Target, a phage tail assembly protein from Burkholderiaceae (possibly a single domain of it): MSETKQGTMVDESGEVIVPLSKPLIDQEGKSHDKLVLKDPDTTTFVKIGDPFRMVPVDDGRSSSVELNRDRLLSYVSAVTGIHRPLLLTMSRKDISAVTDKMFSFFG

Starting binder, a nanobody of 115 residues: QVQLVESGGGLVQAGGSLRLSCAASGFTFPIYTMAWYRQAPGKEREWVAAINILTKSKKYADSVKGRFTISRDNAKNTVYLQMNSLKPEDTAVYYCYVFGRMVYWGQGTQVTVSA

The predicted pose of the binder on its target:
């Protein structure tokens, strides 16, 4: 069963479904109206690296998190199998949504 | 306004159990992970357990697998750490940790396991 939250669903495998504002058409002609994201494996993590950095806040107990959206997009490519050039045809809004959800697996 | 309040620490005999709680409030942005870390005197702070808020996936450090269980009360935004079969090497200050667009640490709660 999936949990629906503002167009985002989580299935029983822990995969996160992100709907797209317009479909992506891959080189085989297949239409992708959503992306399925999952926790990246260790090999992918070692190859791509941390998709964020922490900037300490001068209160001794918190840090600001700066996202590296380029690396997050690489993680999206790795877990979906969709090549980066096709992913880069998404709108800025869709890229932001997808990379935000990819980031939710880290921490 | 952000608050992380740990509770449930104390002194316990080896082989005993404790249940830690961490109540999170005041967050105005998505929280992705809640976790427990611990720090023994003279040692580096180390990760213990984490729960992904969205997927509910749970992960544990090798040293605590099978003995500790992390869980979350969705209604209260509270995370628990059930610690069973406690050993003297589990003695540490246990910190609640929140990860999202900001990282926050709790003040910590002392757990002491006597031989």
């Amino acid at each position: 069963m999936s949990e629906t939250k503002q167009g985002t669903m989580v299935d029983e495998s822990g995969e996160v479904i992100v709907p797209l504002s317009k479909p992506l058409i891959d080189q085989e002609g297949k239409s992708h109206d959503k992306l399925v994201l999952k926790d990246p494996d260790t090999t992918t993590f070692v190859k791509i690296g941390d998709p964020f950095r922490m900037v300490p806040v001068d209160d001794g107990r918190s840090s600001s998190v700066e996202l590296n959206r380029d690396r997050l997009l690489s993680y999206v490519s790795a877990v979906t199998g969709i090549h980066r050039p096709l992913l880069l045809t998404m709108s800025r809004k869709d890229i932001s949504a997808v990379t935000d959800k990819m980031f939710s697996f880290f921490g | 306004q952000v608050q992380l309040v740990e509770s449930g620490g104390g002194l316990v005999q080896a082989g005993g159990s404790l249940r830690l709680s961490c109540a999170a409030s005041g967050f105005t942005f998505p929280i992705y992970t809640m976790a427990w870390y611990r720090q023994a005197p003279g040692k580096e702070r180390e990760w213990v357990a984490a729960i992904n808020i969205l997927t509910k996936s749970k992960k544990y450090a090798d040293s605590v697998k099978g003995r500790f269980t992390i869980s979350r009360d969705n209604a209260k935004n509270t995370v628990y750490l059930q610690m069973n079969s406690l050993k003297p090497e589990d003695t540490a200050v246990y910190y609640c940790y929140v990860f999202g667009r900001m990282v926050y640490w709790g003040q910590g709660t002392q757990v002491t396991v006597s031989a």

Nothing here has been measured: the structures and all effects on binding are computed. Residues are numbered sequentially along each chain, without an antibody numbering scheme.

The site joins the target's C-terminal helix and tail (D100 to G107) to a strand running from S62 to L67. The binder's CDR3 spans both. Its F99 lies against target F52, M54, F103, F106 and G107, while its R101, V103 and framework W105 form backbone hydrogen bonds with target V65, S63 and R61, respectively. From CDR1, Y32 rests on target F103 and S104. In CDR2, N52 hydrogen-bonds to the backbone of target S104, L54 meets target V10 and V16, T55 meets target G14 and F105, and K59 forms a salt bridge with target D39.

Each candidate carries substitutions in the binder and is compared with the parent sequence, the best design up to that point.

The T33A/N52R/L54I/G100S candidate is scored against the parent sequence, and its predicted binding is far worse. No reliable complex emerges, so new contacts cannot be read. The substitutions replace the hydrogen-bonding N52, alter the branching of L54, shorten T33 near target F106, and add a side chain where G100 skirts target V65 and F103. Any of them could be responsible.

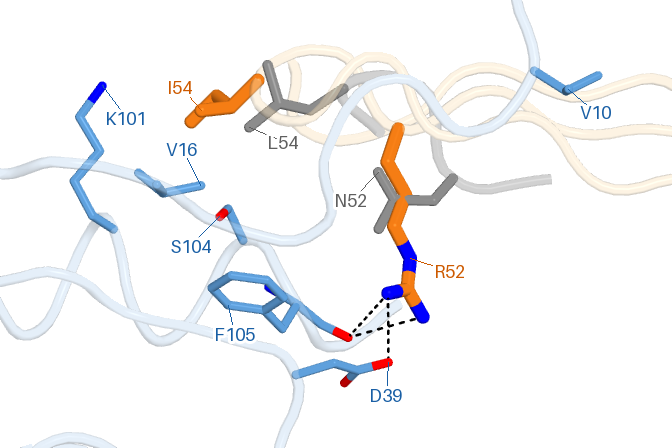
L54I and N52R with target V10, V16, D39, K101, S104 and F105; in the close-ups, old side chains are gray, new ones orange and target residues blue. The close-ups each come from a single predicted structure, whose polar contacts are dashed; the description keeps to bonds found in a majority of the models.

Relative to the parent sequence, R101F seems to leave complex formation unaffected in the model. The backbone bond to target V65 and the contact with target L67 survive. The ring removes a positive charge from beside target R69 and reaches target D100 and F103, while binder T33 settles against target G107. These changes look favorable but bring no clear gain, and the substitution is not kept.

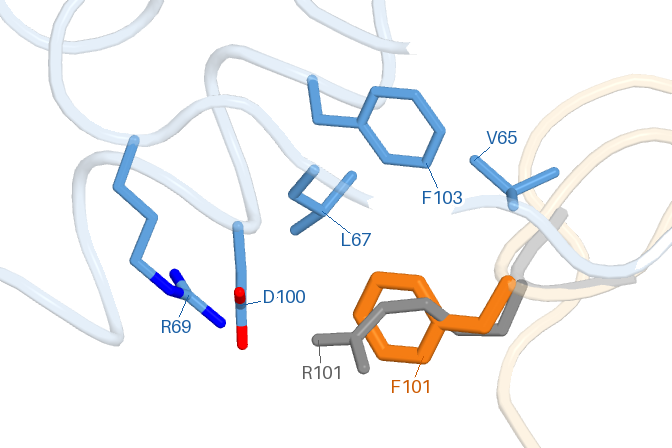
R101F with target V65, L67, R69, D100 and F103.

Introducing F29D/N52R/R101F/M102S is predicted to raise binding, and this candidate becomes the parent sequence. Where N52 bonded to target S104, R52 hydrogen-bonds to the backbone of target F105, F106 and G107. A positive hydrogen-bond donor suits the exposed carbonyls at the end of a helix. Binder F101 again covers target L67, D100 and F103, and binder L54 now lies against target K101 and S104. S102 gives up most of the methionine's contact with target S63 and S64, and position 29 makes no lasting contact in either form. R52 is a plausible source of the gain, though this candidate does not isolate it.

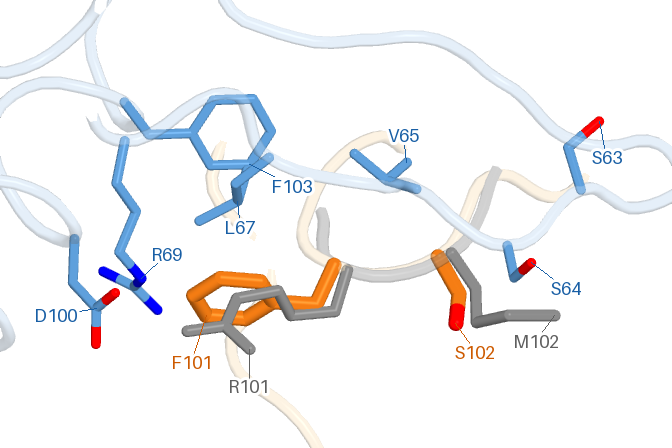
R101F and M102S with target S63, S64, V65, L67, R69, D100 and F103.

With F99V, the modelled hold of the binder loosens severely, and no dependable pose remains. In the parent sequence, the F99 ring sits among target F52, F103, F106 and G107. Valine is also hydrophobic, but probably cannot reach far enough into this aromatic cluster.

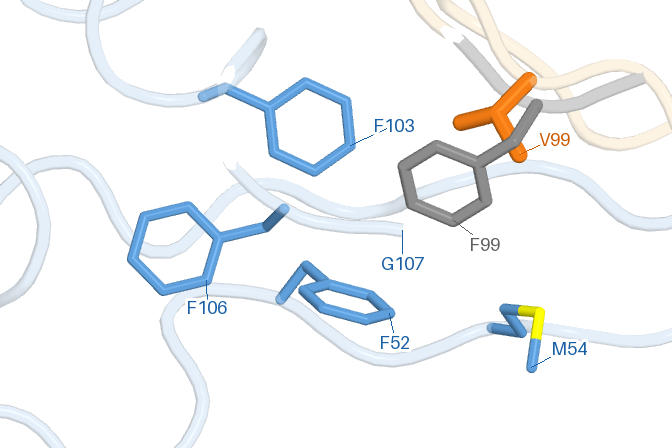
F99V with target F52, M54, F103, F106 and G107.

The I31V/K56D/G100Q/Y104W candidate is judged much worse in predicted binding, and its placement is unresolved. Binder I31 only grazes target Q6, and K56 grazes target S2 and E3, where an aspartate might be repelled. Glutamine adds bulk near target V65 and F103, and tryptophan enlarges the ring resting on target S62. These effects cannot be separated.

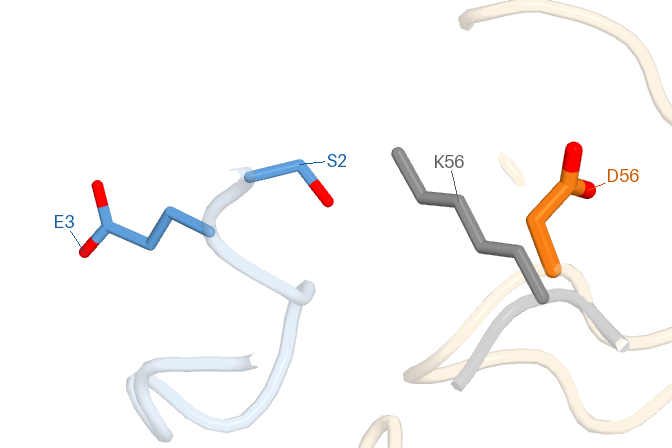
K56D with target S2 and E3, the candidate overlaid on the parent's pose.

D29F/L54D/F101R/S102M appears to strongly disfavor the computed complex, leaving no credible pose. Three of these substitutions restore residues that the starting binder accommodates, so suspicion falls on L54D, which puts a short, charged side chain where leucine lies against target T4, K101 and S104. It is not tested alone, however, and R52 may also depend on the residues that were reverted.

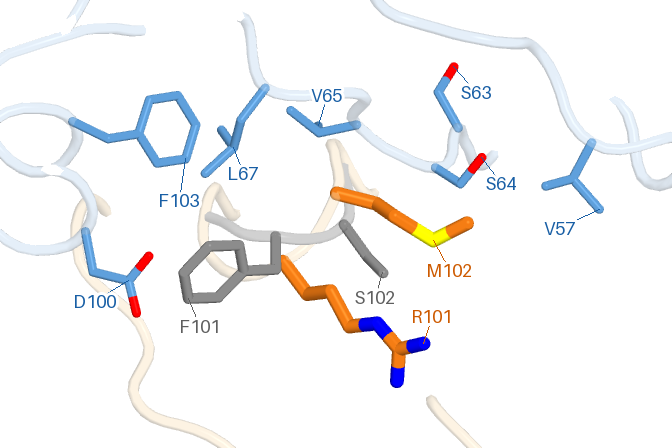
F101R and S102M with target V57, S63, S64, V65, L67, D100 and F103, the candidate overlaid on the parent's pose.

Introducing V103L is expected to leave binding about as it is. Leucine keeps the contact with target M54 and the backbone bond to target S63, and adds packing on target S63 and V65. The binder shifts, however. Its R52 trades the bonds to target F106 and G107 for a salt bridge with target D39 and packing on target F105, and its L54 leaves target S104. Gains and losses apparently cancel, and valine stays.

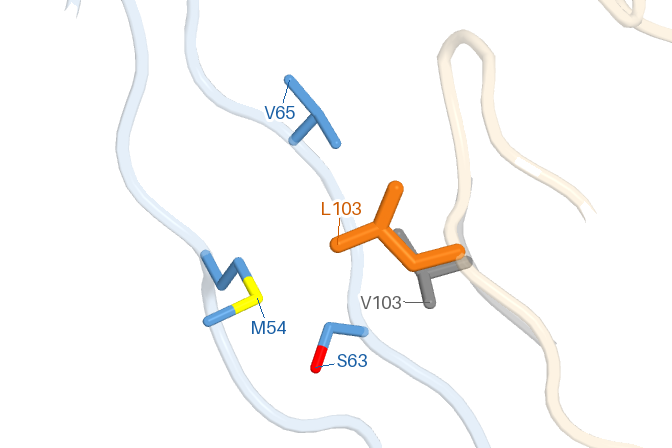
V103L with target M54, S63 and V65.

With Y32H, the predicted hold weakens drastically, and the binder cannot be placed with confidence. Tyrosine lays a broad ring against F103 and S104 of the target helix. Histidine is smaller and more polar, and presumably covers this surface poorly.

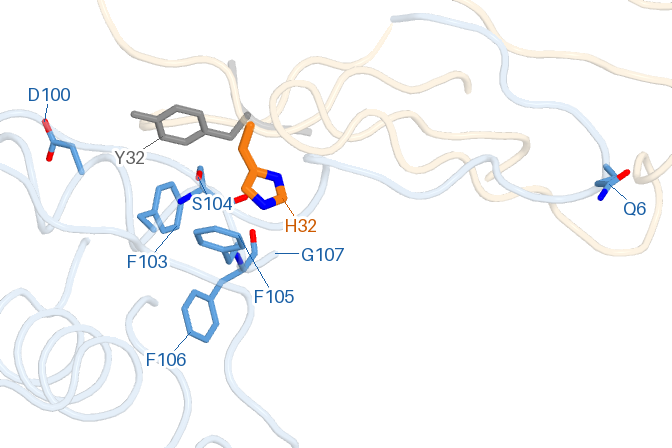
Y32H with target Q6, D100, F103, S104, F105, F106 and G107.

The Y104H candidate is judged better in computed binding and becomes the parent sequence. Tyrosine rested on target S62, whereas histidine only brushes target R61 and S62, and the neighboring binder W105 gains side-chain contact with target R61. A smaller ring may let this polar edge of the interface settle, although the contacts explain the gain only in part.

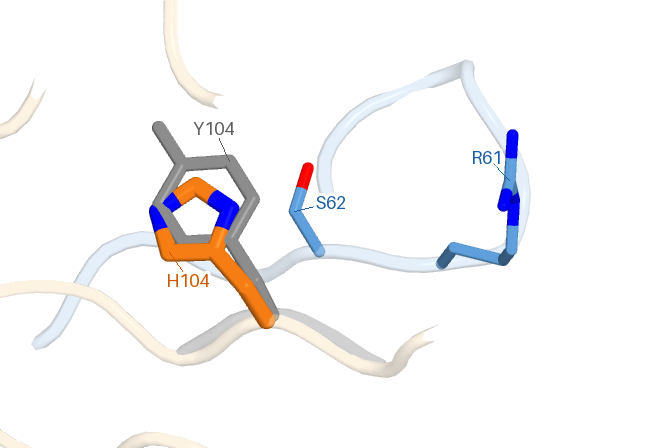
Y104H with target R61 and S62.

Y32T/R52Y/S102T/V103I seems to disfavor complex formation heavily, with no trustworthy pose predicted. The candidate loses both the ring on target F103 and S104 and the positive donor at target F105 to G107. Either loss could plausibly suffice, so little is learned about the milder changes beside the target strand at binder positions 102 and 103.

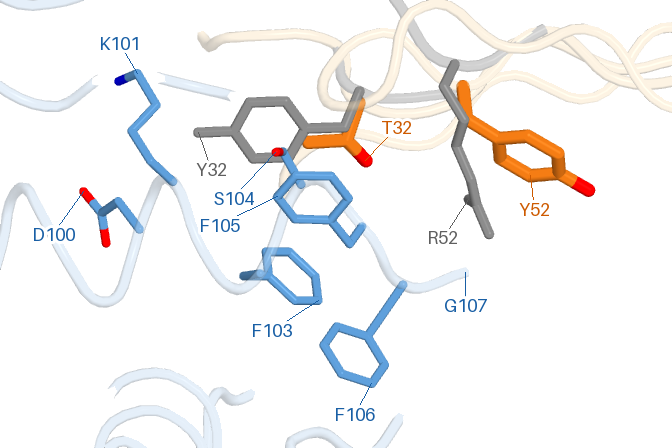
R52Y and Y32T with target D100, K101, F103, S104, F105, F106 and G107, the candidate overlaid on the parent's pose.

Introducing F99G is predicted to lower binding. Glycine keeps none of the ring's contacts with target F52, F103, F106 and G107, and the binder moves to a different pose. This again suggests that the cluster needs a large side chain. The contacts do not explain why the penalty is milder than with valine.

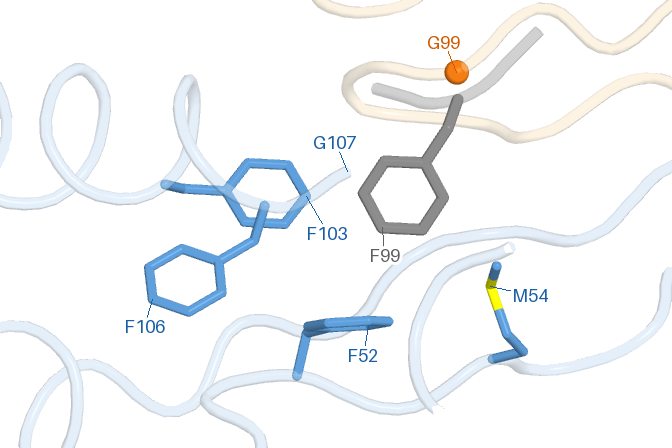
F99G with target F52, M54, F103, F106 and G107.

With R52K, the modelled hold is essentially unchanged. Lysine still hydrogen-bonds to the backbone of target F105 and G107, though no longer to F106. A long, positively charged donor seems to matter more than the exact bonding pattern. The parent sequence retains arginine.

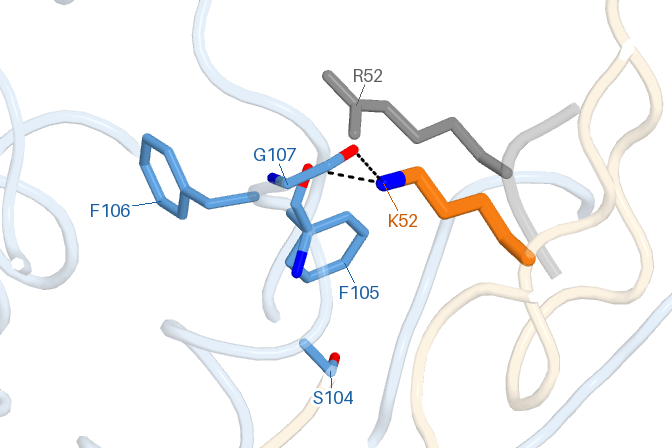
R52K with target S104, F105, F106 and G107.

The T55A candidate is judged to have better predicted binding and is carried forward. Alanine lies against target G14 and F105, as threonine did. Elsewhere, binder T33 gains a hydrogen bond to the backbone of target F106 and binder K59 regains its salt bridge with target D39, while binder F101 loses touch with target D100. A methyl group appears sufficient here, and trimming the branched side chain may let CDR2 seat more comfortably.

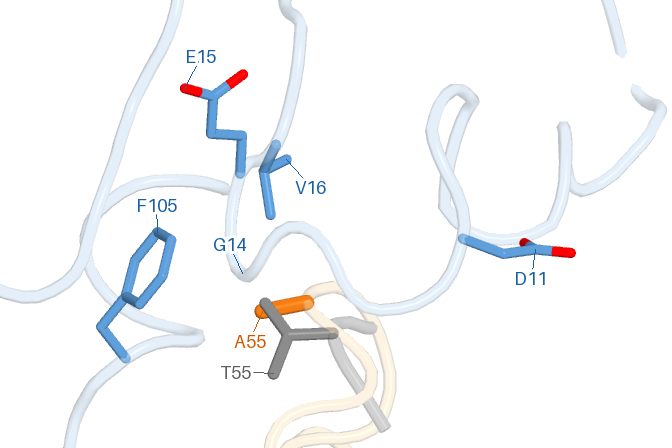
T55A with target D11, G14, E15, V16 and F105.

Relative to the parent sequence, F99D is computed to disfavor the complex sharply, and no reliable pose is found. Besides removing the ring, it offers a carboxylate to target F52, F103 and F106. Burying that charge among nonpolar side chains would probably be costly.

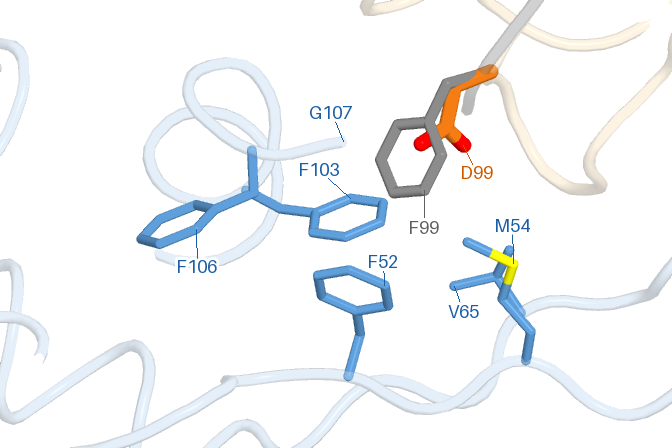
F99D with target F52, M54, V65, F103, F106 and G107, the candidate overlaid on the parent's pose.

Introducing K59T is expected to leave binding intact. Threonine makes no lasting target contact, so the salt bridge with target D39 disappears, as does the bond from binder T33 to target F106. Meanwhile binder F101 returns to target D100, and binder H104 exchanges packing on target S62 for a hydrogen bond. The salt bridge thus seems dispensable, which cautions against crediting it for the effect of T55A. The substitution is not adopted.

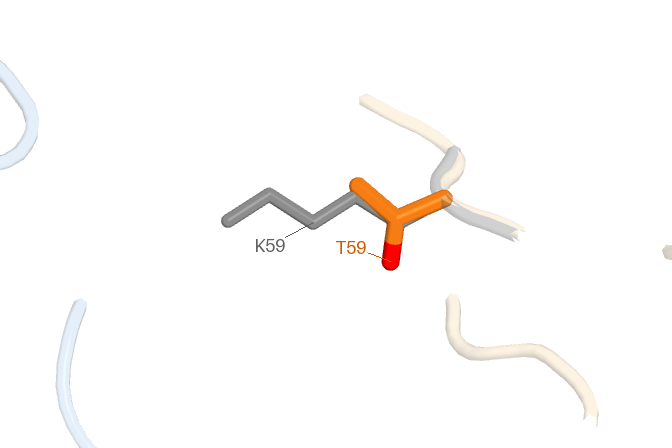
K59T, with the parent binder overlaid on the candidate's pose and no target residue near enough to be drawn.

With R52I, the predicted hold loosens greatly. Arginine both packs on target F105 and F106 and bonds to the backbone from F105 to G107, whereas isoleucine makes no steady contact. The pose shifts, and binder T33 and L54 lose their contacts with target F106 and S104, respectively. Asparagine, arginine and lysine can all donate side-chain hydrogen bonds and isoleucine cannot, which is the likely distinction.

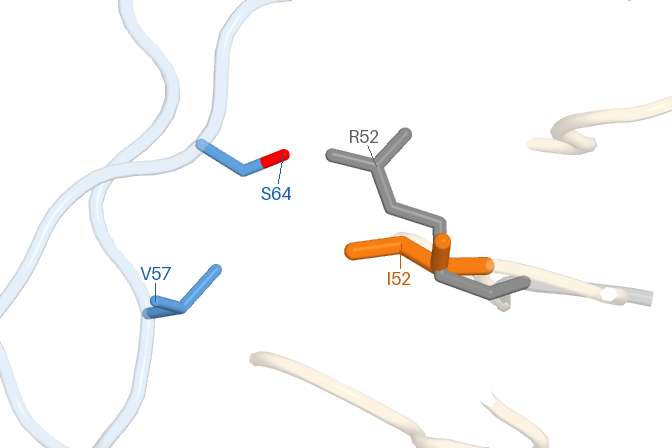
R52I with target V57 and S64, the parent binder overlaid on the candidate's pose.

The R52S/A55L/F99D/S102H candidate is judged far worse in predicted binding and yields no dependable complex. F99D, already damaging alone, could account for this. Serine also shortens the reach toward the target's C-terminal backbone, leucine adds bulk at target G14 and F105, and histidine adds bulk beside target S63 to V65, but their separate effects are hidden.

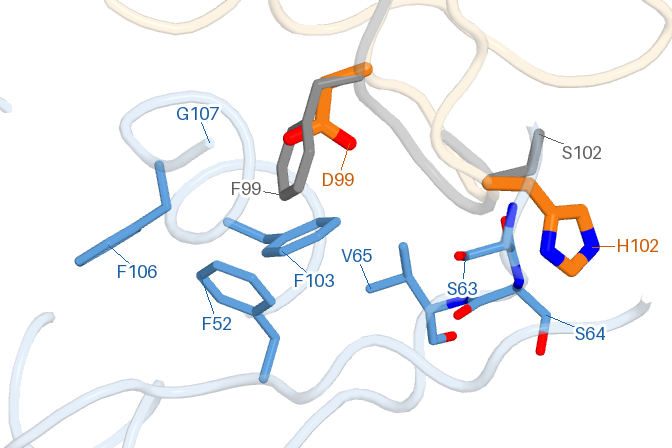
F99D and S102H with target F52, S63, S64, V65, F103, F106 and G107, the candidate overlaid on the parent's pose.

G100P seems to strongly disfavor the modelled complex, again leaving the pose unresolved. Glycine has only glancing contact with target V65 and F103, so lost packing is an unlikely cause. Lying between binder F99 and F101, it may supply a backbone shape or a clearance that other residues cannot. The poor predictions for the candidates containing serine or glutamine here agree, although both carry other substitutions.

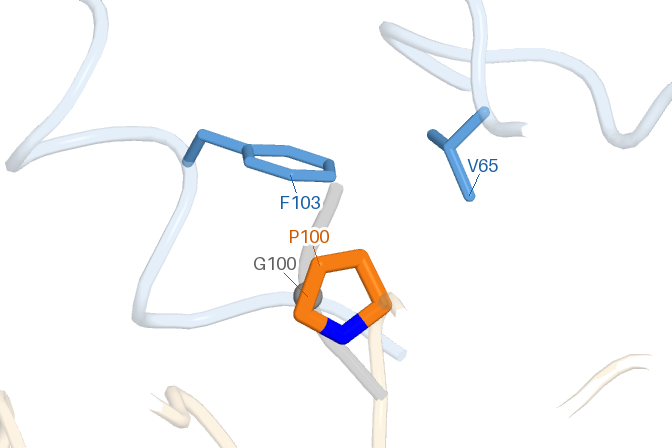
G100P with target V65 and F103, the candidate overlaid on the parent's pose.

The best design carries F29D/N52R/T55A/R101F/M102S/Y104H. Its predicted binding is far better than that of the starting binder, and its modelled interface is moderately confident.

Final sequence: QVQLVESGGGLVQAGGSLRLSCAASGFTDPIYTMAWYRQAPGKEREWVAAIRILAKSKKYADSVKGRFTISRDNAKNTVYLQMNSLKPEDTAVYYCYVFGFSVHWGQGTQVTVSA

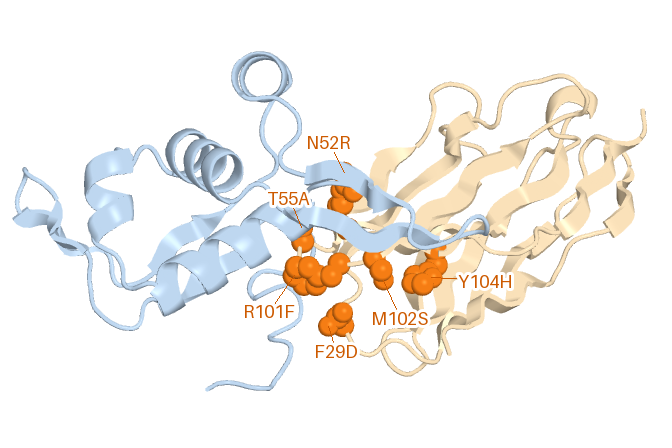
The whole final complex, with the target pale blue, the binder pale orange and the side chains that differ from the start as orange spheres.

Against this target, the predictions favor a binder that grips the C-terminal helix and tail while pairing its backbone with the neighboring strand. Binder positions 99, 32 and 52 carry the grip. They call for phenylalanine among target F52, F103 and F106, tyrosine over target F103 and S104, and a long positive donor, arginine or lysine, at the backbone of target F105 to G107. Binder positions 101, 103 and 105 supply the backbone pairing, with some freedom of side chain: arginine or phenylalanine at 101, and valine or leucine at 103.

Around this core, the predictions favor glycine at binder position 100, alanine over threonine at 55 and histidine over tyrosine at 104, while the salt bridge from 59 appears optional. They argue against a small or charged residue at 99, histidine at 32, isoleucine at 52 and proline at 100. Leucine is the cautious choice at 54, although the evidence there comes only from combined substitutions.